# Editing a nanobody against a Saccharophagus degradans histidine kinase

Target sequence, possibly a single domain of the kinase: MAIKGVIICKNEDSHLAAADIGWGEGIVVELSDSSDVKIGDTLSGLSRGYMVTPCYNETSQSVLTVTVLSGGLPMDAACEIVSNEFERIAS

Starting nanobody (VHH): QVQLVESGGGLVQPRGSLRLSCAASGFTRSIIFMSWYRQAPGKEREMVSTIFVKYGYTNYSDSVKGRFTISRDNAKNTVYLHMNSLKPEDTAVYYCNAKSNKFRPWGQGTQVTVSS

The predicted pose of the binder on its target:
């Protein structure tokens, strides 16, 4: 089942991004090293629960492949997961 | 070196139960999430369930929702898949993976066979 999503957050270290798929839901995806996806881009051809899915970046008019790593999550939770850095030990 | 080791697979009758384990070792950074996938012969590998470690969110595919439960041992980097009400269509090799940096390593897989 193909869906559209808008990239709301990215993490360059983990290559994770969260896509807003509507109704307060987000999904977490893994971007390939070669992808050039920016916050605000609209991707079509997303799906829930697939490992690897071909997509179209409608903003840049280019084709890419992403790995979908989650089903629907609250959008803010998806962004928190994506923005999660490795924990630092202050001491 | 990073290792993921699945265990707990086997032969089970329909409506039976199994618990799969995935033990993670050698990770130098906190694990963000751990997932179970499965692949039946002639089919694509599909996501079964994911647990997001820090926040405790869980996801399930529609095909297993209500029958399978993913959990994590808080004291270990071990994730479990509790499988109940098993059906022949659940027959597959079950794989674990984990994400802690840009790499997402996989385990070797464990076979689950539900006899019809």
């Amino acid at each position: 089942m193909a869906i559209k999503g808008v990239i709301i957050c990215k993490n360059e270290d983990s290559h994770l991004a969260a896509a807003d798929i509507g109704w307060g839901e987000g999904i977490v995806v893994e971007l390939s090293d070669s992808s050039d996806v920016k916050i605000g881009d609209t991707l079509s051809g997303l799906s829930r629960g697939y490992m690897v899915t071909p997509c179209y970046n409608e903003t840049s008019q280019s084709v890419l492949t992403v790995t979908v790593l989650s089903g629907g999550l609250p959008m803010d939770a998806a962004c928190e997961i994506v923005s999660n850095e490795f924990e630092r030990i202050a001491s | 070196q990073v290792q993921l080791v699945e265990s707990g697979g086997g032969l089970v009758q329909p409506r039976g139960s199994l618990r799969l384990s995935c033990a993670a070792s050698g990770f130098t950074r906190s694990i963000i999430f751990m997932s179970w996938y499965r692949q039946a012969p002639g089919k694509e590998r599909e996501m079964v369930s994911t647990i997001f470690v820090k926040y405790g969110y869980t996801n399930y595919s529609d095909s297993v929702k209500g029958r399978f439960t993913i959990s994590r041992d808080n004291a270990k980097n071990t994730v479990y898949l509790h499988m109940n009400s098993l059906k022949p269509e659940d027959t597959a090799v079950y794989y674990c993976n984990a994400k802690s940096n840009k790499f997402r390593p996989w385990g070797q897989g464990t076979q689950v066979t539900v006899s019809s």

Residues are numbered sequentially along each chain, without an antibody numbering scheme. No binding measurements were used here; every structure and effect is a prediction.

The site combined strand residues of the target (Leu16, Glu30, Leu69, Ser70, Leu73) with a helix (Glu80, Ile81) and a loop (Ser14). The binder's CDR1 lay against Leu16 and Leu69, its aromatic CDR2 covered Ser70, Leu73 and the helix, and its CDR3 formed salt bridges with Glu30. Each variant was made from the best design so far, called the reference, and compared with it.

## Variant 1: F52I

F52I, in CDR2, gave a predicted loss. The binder's Phe52 had rested against target Ser70 and Ile81, whereas isoleucine reached only Ile81. The shorter, branched side chain probably covered less of this surface, and a new backbone hydrogen bond from binder Ser30 to target Glu87 did not compensate.

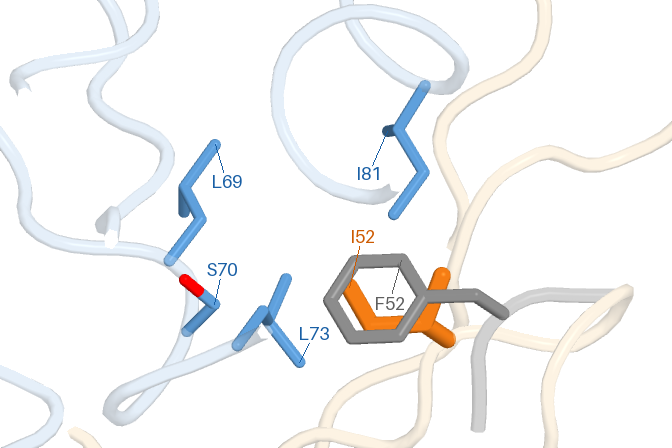
F52I beside target Leu69, Ser70, Leu73 and Ile81, with the old side chain gray, the new one orange and target residues blue. Only one of the repeated predictions is pictured each time, with dashes for its possible hydrogen bonds; the text goes by what most predictions agree on, which may be fewer bonds.

## Variant 2: R104Y

With R104Y in CDR3, predicted affinity decreased sharply. Arg104 had formed a salt bridge with target Glu30, which neutral tyrosine cannot do. The variant had no reliable binding pose, so the effects of losing the charge and adding a ring could not be separated.

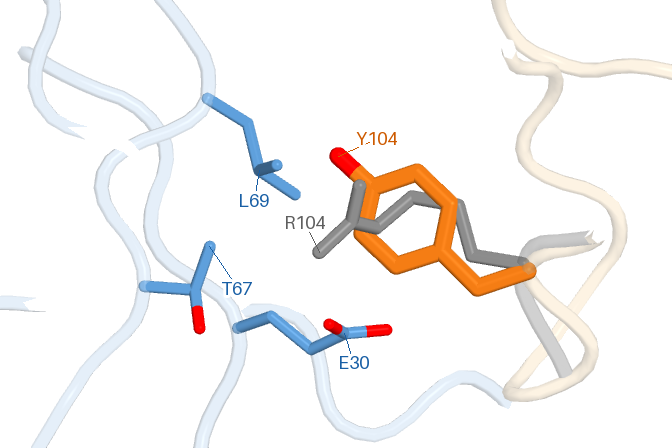
R104Y laid onto the earlier design's pose, near target Glu30, Thr67 and Leu69.

## Variant 3: F33M

The CDR1 edit F33M was predicted to be damaging. Methionine touched target Leu69 just as phenylalanine had, and new contacts appeared elsewhere with target Tyr50, Ser70 and Phe86. The contacts therefore do not explain the loss, though a rigid ring may fit here better than a flexible chain.

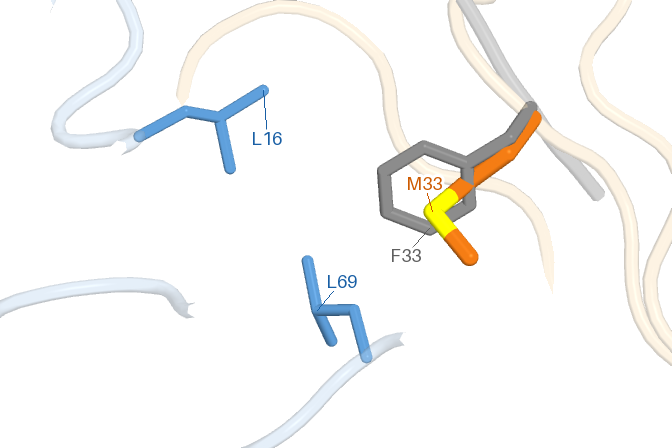
F33M with target Leu16 and Leu69.

## Variant 4: I32F

I32F, also in CDR1, produced a large predicted loss. Ile32 had nestled against target Leu16, but with phenylalanine the binder could not be placed with confidence. The larger ring may have needed more room than this spot offered.

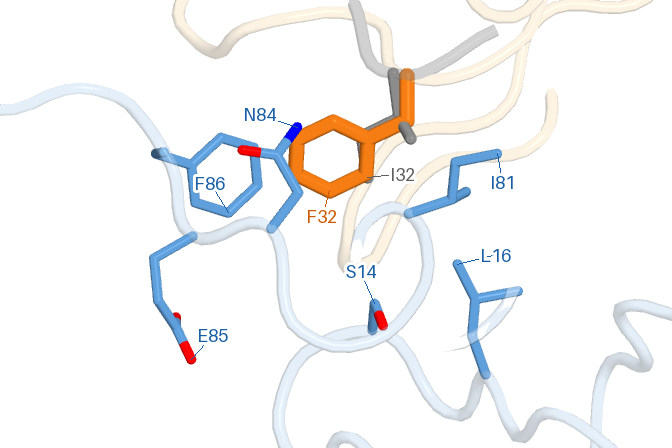
I32F laid onto the earlier design's pose, near target Ser14, Leu16, Ile81, Asn84 and Phe86.

## Variant 5: R104P

R104P was predicted to be severely damaging. It removed the arginine that paired with target Glu30, and no dependable pose remained. Proline also restricts the backbone and lacks an amide hydrogen, so it may have distorted the end of CDR3.

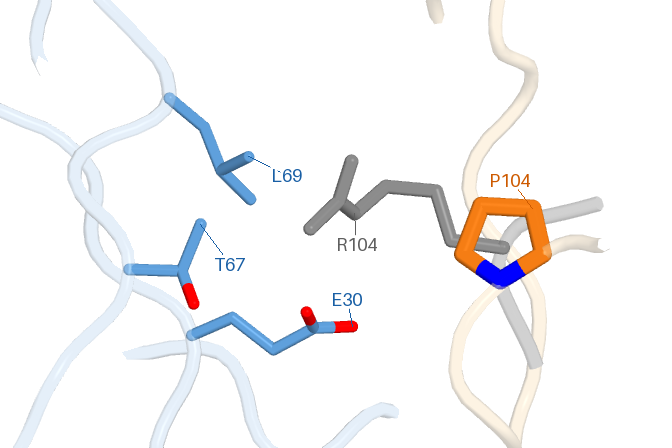
R104P laid onto the earlier design's pose, near target Glu30, Thr67 and Leu69.

## Variant 6: R104V

Predicted affinity decreased with R104V, though less than with tyrosine or proline. The salt bridge to target Glu30 disappeared, and valine made no lasting contact. Binder Lys99 and Lys102 also lost touch with target Leu16 and His15, respectively, while binder Ile32 picked up target Phe86. This suggests that CDR3 had shifted. The starting design remained the reference.

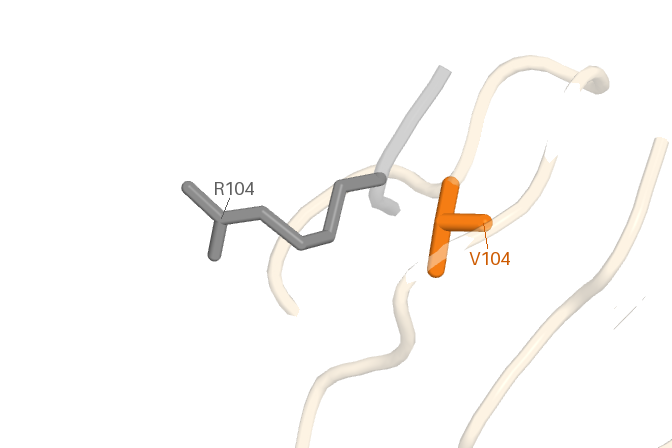
R104V with the old binder laid onto the new pose and no target residue close enough to draw.

## Variant 7: F52L

F52L brought a large predicted loss. Where Phe52 had lain against target Ser70 and Ile81, leucine yielded no convincing complex. Together with F52I, this suggests that being hydrophobic was not enough and that the flat ring mattered.

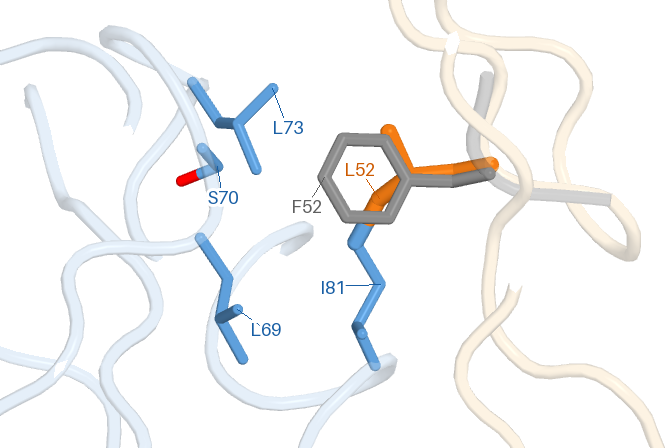
F52L with target Leu69, Ser70, Leu73 and Ile81.

## Variant 8: F33Y

F33Y gave a predicted gain. Tyrosine kept the contact with target Leu69 and added a hydrogen bond to target Glu30, although binder Lys99 lost its contact with target Leu16. The hydroxyl probably helped by reaching a nearby carboxylate while the ring preserved the hydrophobic fit. This variant became the reference.

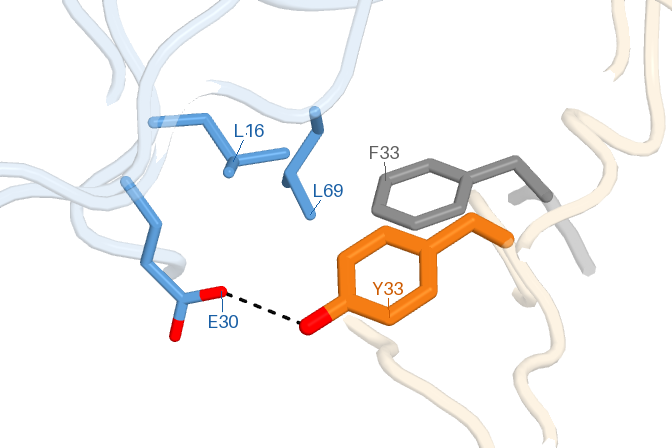
F33Y with target Leu16, Glu30 and Leu69.

## Variant 9: Y57L and S100Y

Combining Y57L in CDR2 with S100Y in CDR3 decreased predicted affinity greatly. Tyr57 had covered target Leu73 and Ile81, while Ser100 only grazed target Ser14. No trustworthy pose emerged. Either the lost ring at 57 or the added bulk at 100 could have been responsible.

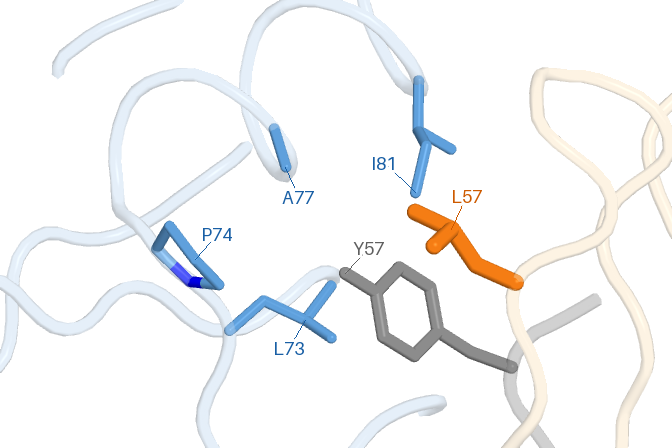
Y57L with target Leu73, Pro74, Ala77 and Ile81.

## Variant 10: F52R and S100Y

F52R together with S100Y was predicted to be highly damaging. In the reference, Phe52 sat among target Val28, Leu69, Ser70 and Ile81, a mostly nonpolar setting likely to suit arginine poorly. The variant's placement was uncertain, however, and replacing the lightly touching Ser100 may also have contributed.

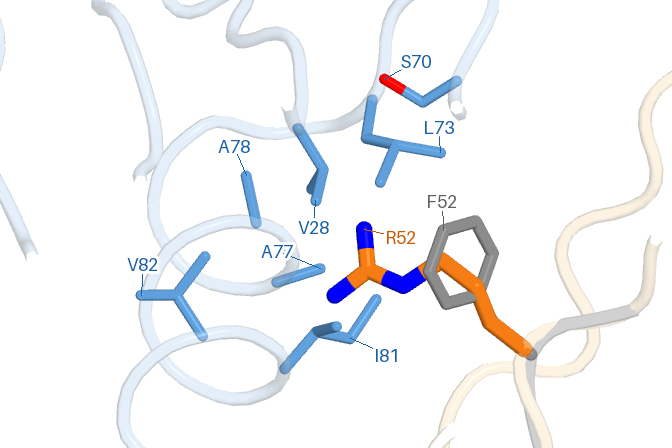
F52R laid onto the earlier design's pose, near target Val28, Ser70, Leu73 and Ile81.

## Variant 11: Y55D and K102L

A large predicted loss followed Y55D in CDR2 and K102L in CDR3. Tyr55 had lain along the target helix at Ala77, Glu80 and Ile81, hydrogen bonding to Glu80, whereas Lys102 no longer had a consistent contact. No reliable pose was found. Aspartate is the likelier cause, since it would remove the ring and put a negative charge near a glutamate, but neither edit was tried alone.

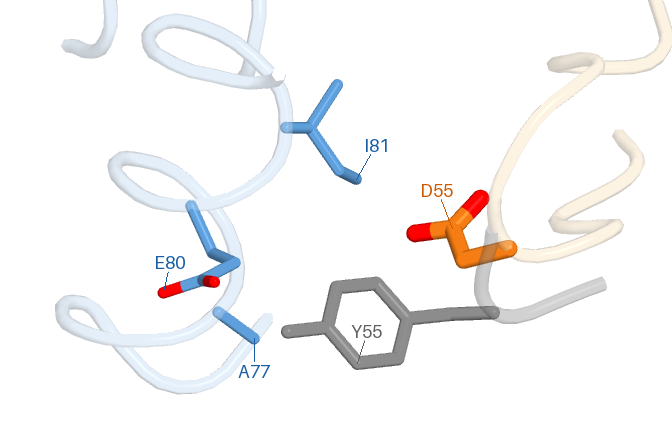
Y55D with target Ala77, Glu80 and Ile81.

## Variant 12: K99H and R104K

Predicted affinity decreased steeply with the CDR3 pair K99H and R104K. Both original residues had formed salt bridges with target Glu30, and Lys99 also hydrogen bonded to the backbone of target Ser14. The variant had no well-defined pose. Lysine retains the charge at 104, so the shorter, mostly neutral histidine at 99 is a plausible but unproven cause.

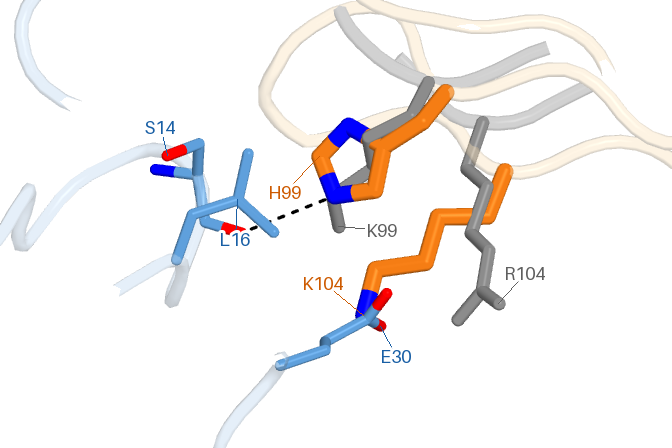
K99H and R104K with target Ser14, Leu16 and Glu30.

## Variant 13: R29G and R104S

R29G in CDR1 plus R104S in CDR3 was predicted to be advantageous. Arg29 had only brushed target Glu87, Arg104 had paired with target Glu30, and neither replacement made a steady contact. New hydrogen bonds appeared elsewhere, from binder Asn59 to target Ser70 and from binder Asn101 to target Asn11 and Asn84.

The smaller residues may have let the loops settle differently, although neither edit can be credited alone. The Arg104 salt bridge was evidently dispensable in this design, where binder Tyr33 and Lys99 both engaged Glu30. This variant became the reference, retaining F33Y.

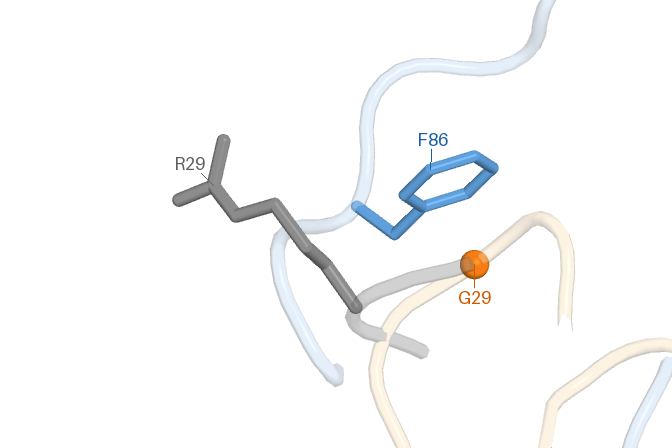
R29G near target Phe86, with the old binder laid onto the new pose.

## Variant 14: S30H and F52I

Pairing S30H in CDR1 with F52I led to a predicted loss. Histidine kept the backbone hydrogen bond to target Asn84 and added contact with target Glu87. Isoleucine again touched only target Ile81, giving up Val28, Leu69 and Ser70, and binder Thr50 lost its hydrogen bonds to target Tyr50. F52I had been unfavorable alone, so it probably contributed here too.

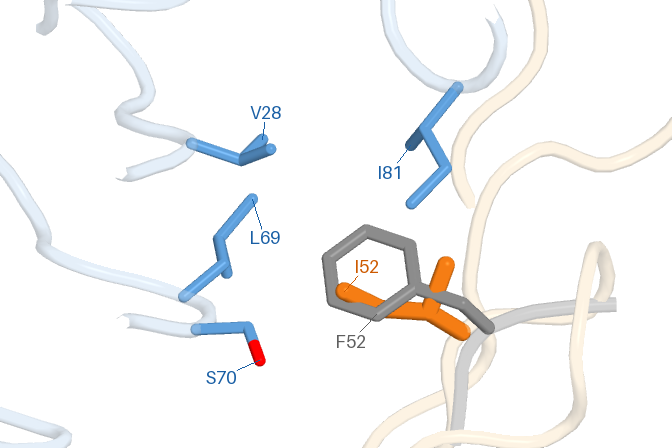
F52I with target Val28, Leu69, Ser70 and Ile81.

## Variant 15: Y57M and K99T

Y57M with K99T caused a large predicted loss. These edits removed the ring lying on target Leu73 and Ile81 and the lysine linking target Ser14 and Glu30. Threonine is too short and uncharged to do the same job, but with two edits and no credible pose, the cause stayed unresolved.

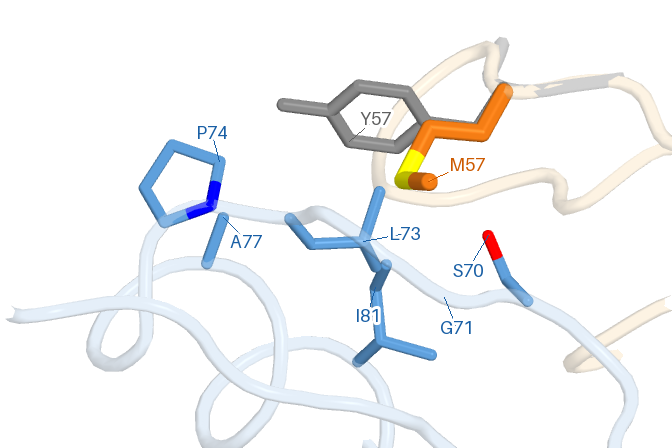
Y57M laid onto the earlier design's pose, near target Ser70, Leu73, Pro74 and Ile81.

## Variant 16: K54R

K54R, in CDR2, was predicted to be tolerated, with essentially no change. Lysine had touched target Glu80; arginine kept that contact, formed a salt bridge with it and reached target Phe86. The extra contacts brought no clear benefit, perhaps because pairing charges costs them their hydration. The reference kept Lys54.

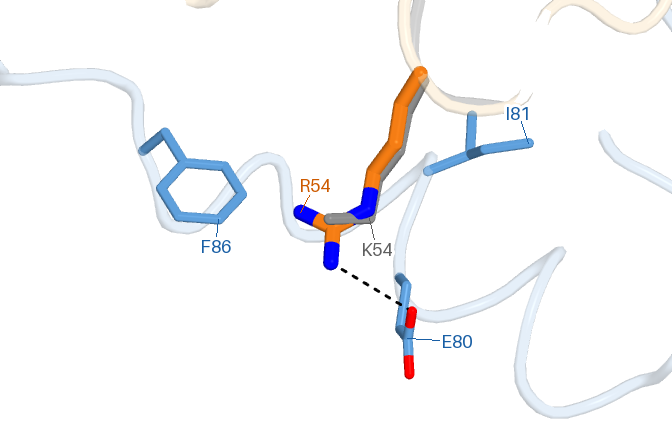
K54R with target Glu80, Ile81 and Phe86.

## Variant 17: T50W and Y57M

The CDR2 edits T50W and Y57M decreased predicted affinity markedly. Binder Thr50 had hydrogen bonded to target Tyr50. Tryptophan still touched that residue but lost those bonds, instead contacting target Leu69 and bonding to its backbone. Methionine kept target Leu73 but lost Ile81.

Farther away, binder Tyr33 lost target Leu16 and its hydrogen bond to Glu30. Binder Met47 traded target Met51 for Leu69, and binder Asn101 gained a backbone bond to target Ser14. The interface seems to have shifted unfavorably, through either edit or both.

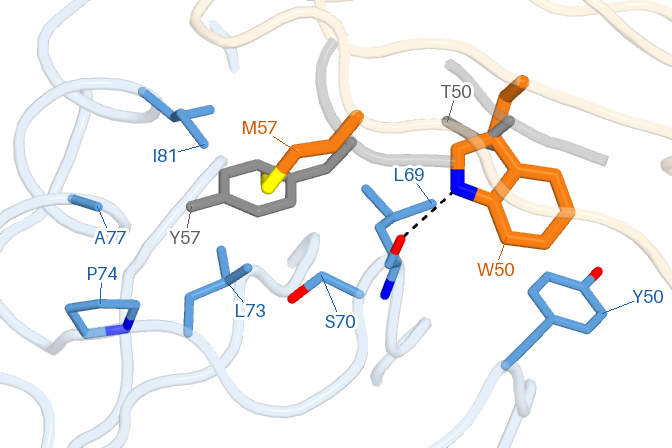
T50W and Y57M with target Tyr50, Leu69, Ser70, Leu73 and Ile81.

## The best design

Variant 13 was the best overall, carrying R29G, F33Y and R104S. It showed a large predicted gain over the start, and its interface was modelled with confidence.

Final sequence: QVQLVESGGGLVQPRGSLRLSCAASGFTGSIIYMSWYRQAPGKEREMVSTIFVKYGYTNYSDSVKGRFTISRDNAKNTVYLHMNSLKPEDTAVYYCNAKSNKFSPWGQGTQVTVSS

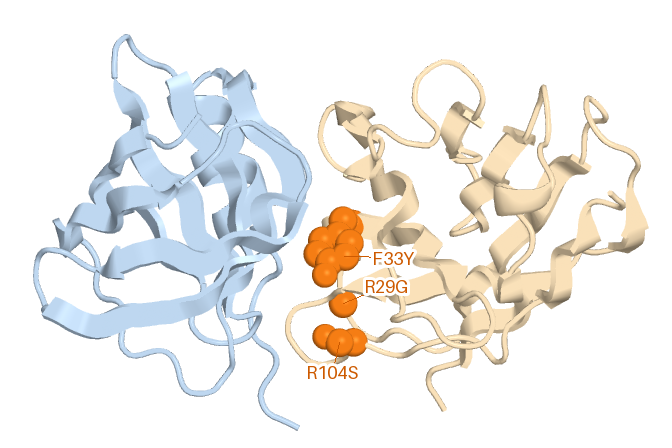
The final complex, with the target pale blue, the binder pale orange and side chains that differ from the start as orange spheres.

## What this target wants from a binder

The predictions favor aromatic rings on the target's hydrophobic patches. The clearest cases were binder Phe52, spanning target Val28, Leu69, Ser70 and Ile81, and binder Tyr33, covering target Leu16 and Leu69 while bonding to Glu30. Binder Ile32 suited target Leu16 better than a bulkier ring did. Binder Tyr55 on the helix and Tyr57 on target Leu73 and Ile81 also look worth keeping, although they were changed only in pairs of edits.

The favored polar contacts included binder Lys99 with target Ser14 and Glu30, and binder Thr50 with target Tyr50, again on evidence from paired edits. Binder Asn59 and Asn101 supplied further hydrogen bonds but were never varied. Lysine and arginine served about equally at binder position 54, and small residues at 29 and 104 were favored in combination.

The predictions argue against aliphatic replacements at binder positions 33 and 52, phenylalanine at 32, and tyrosine, proline or valine at 104. More tentatively, they disfavor a positive charge at 52, a negative charge at 55, and added bulk at 50 or 100.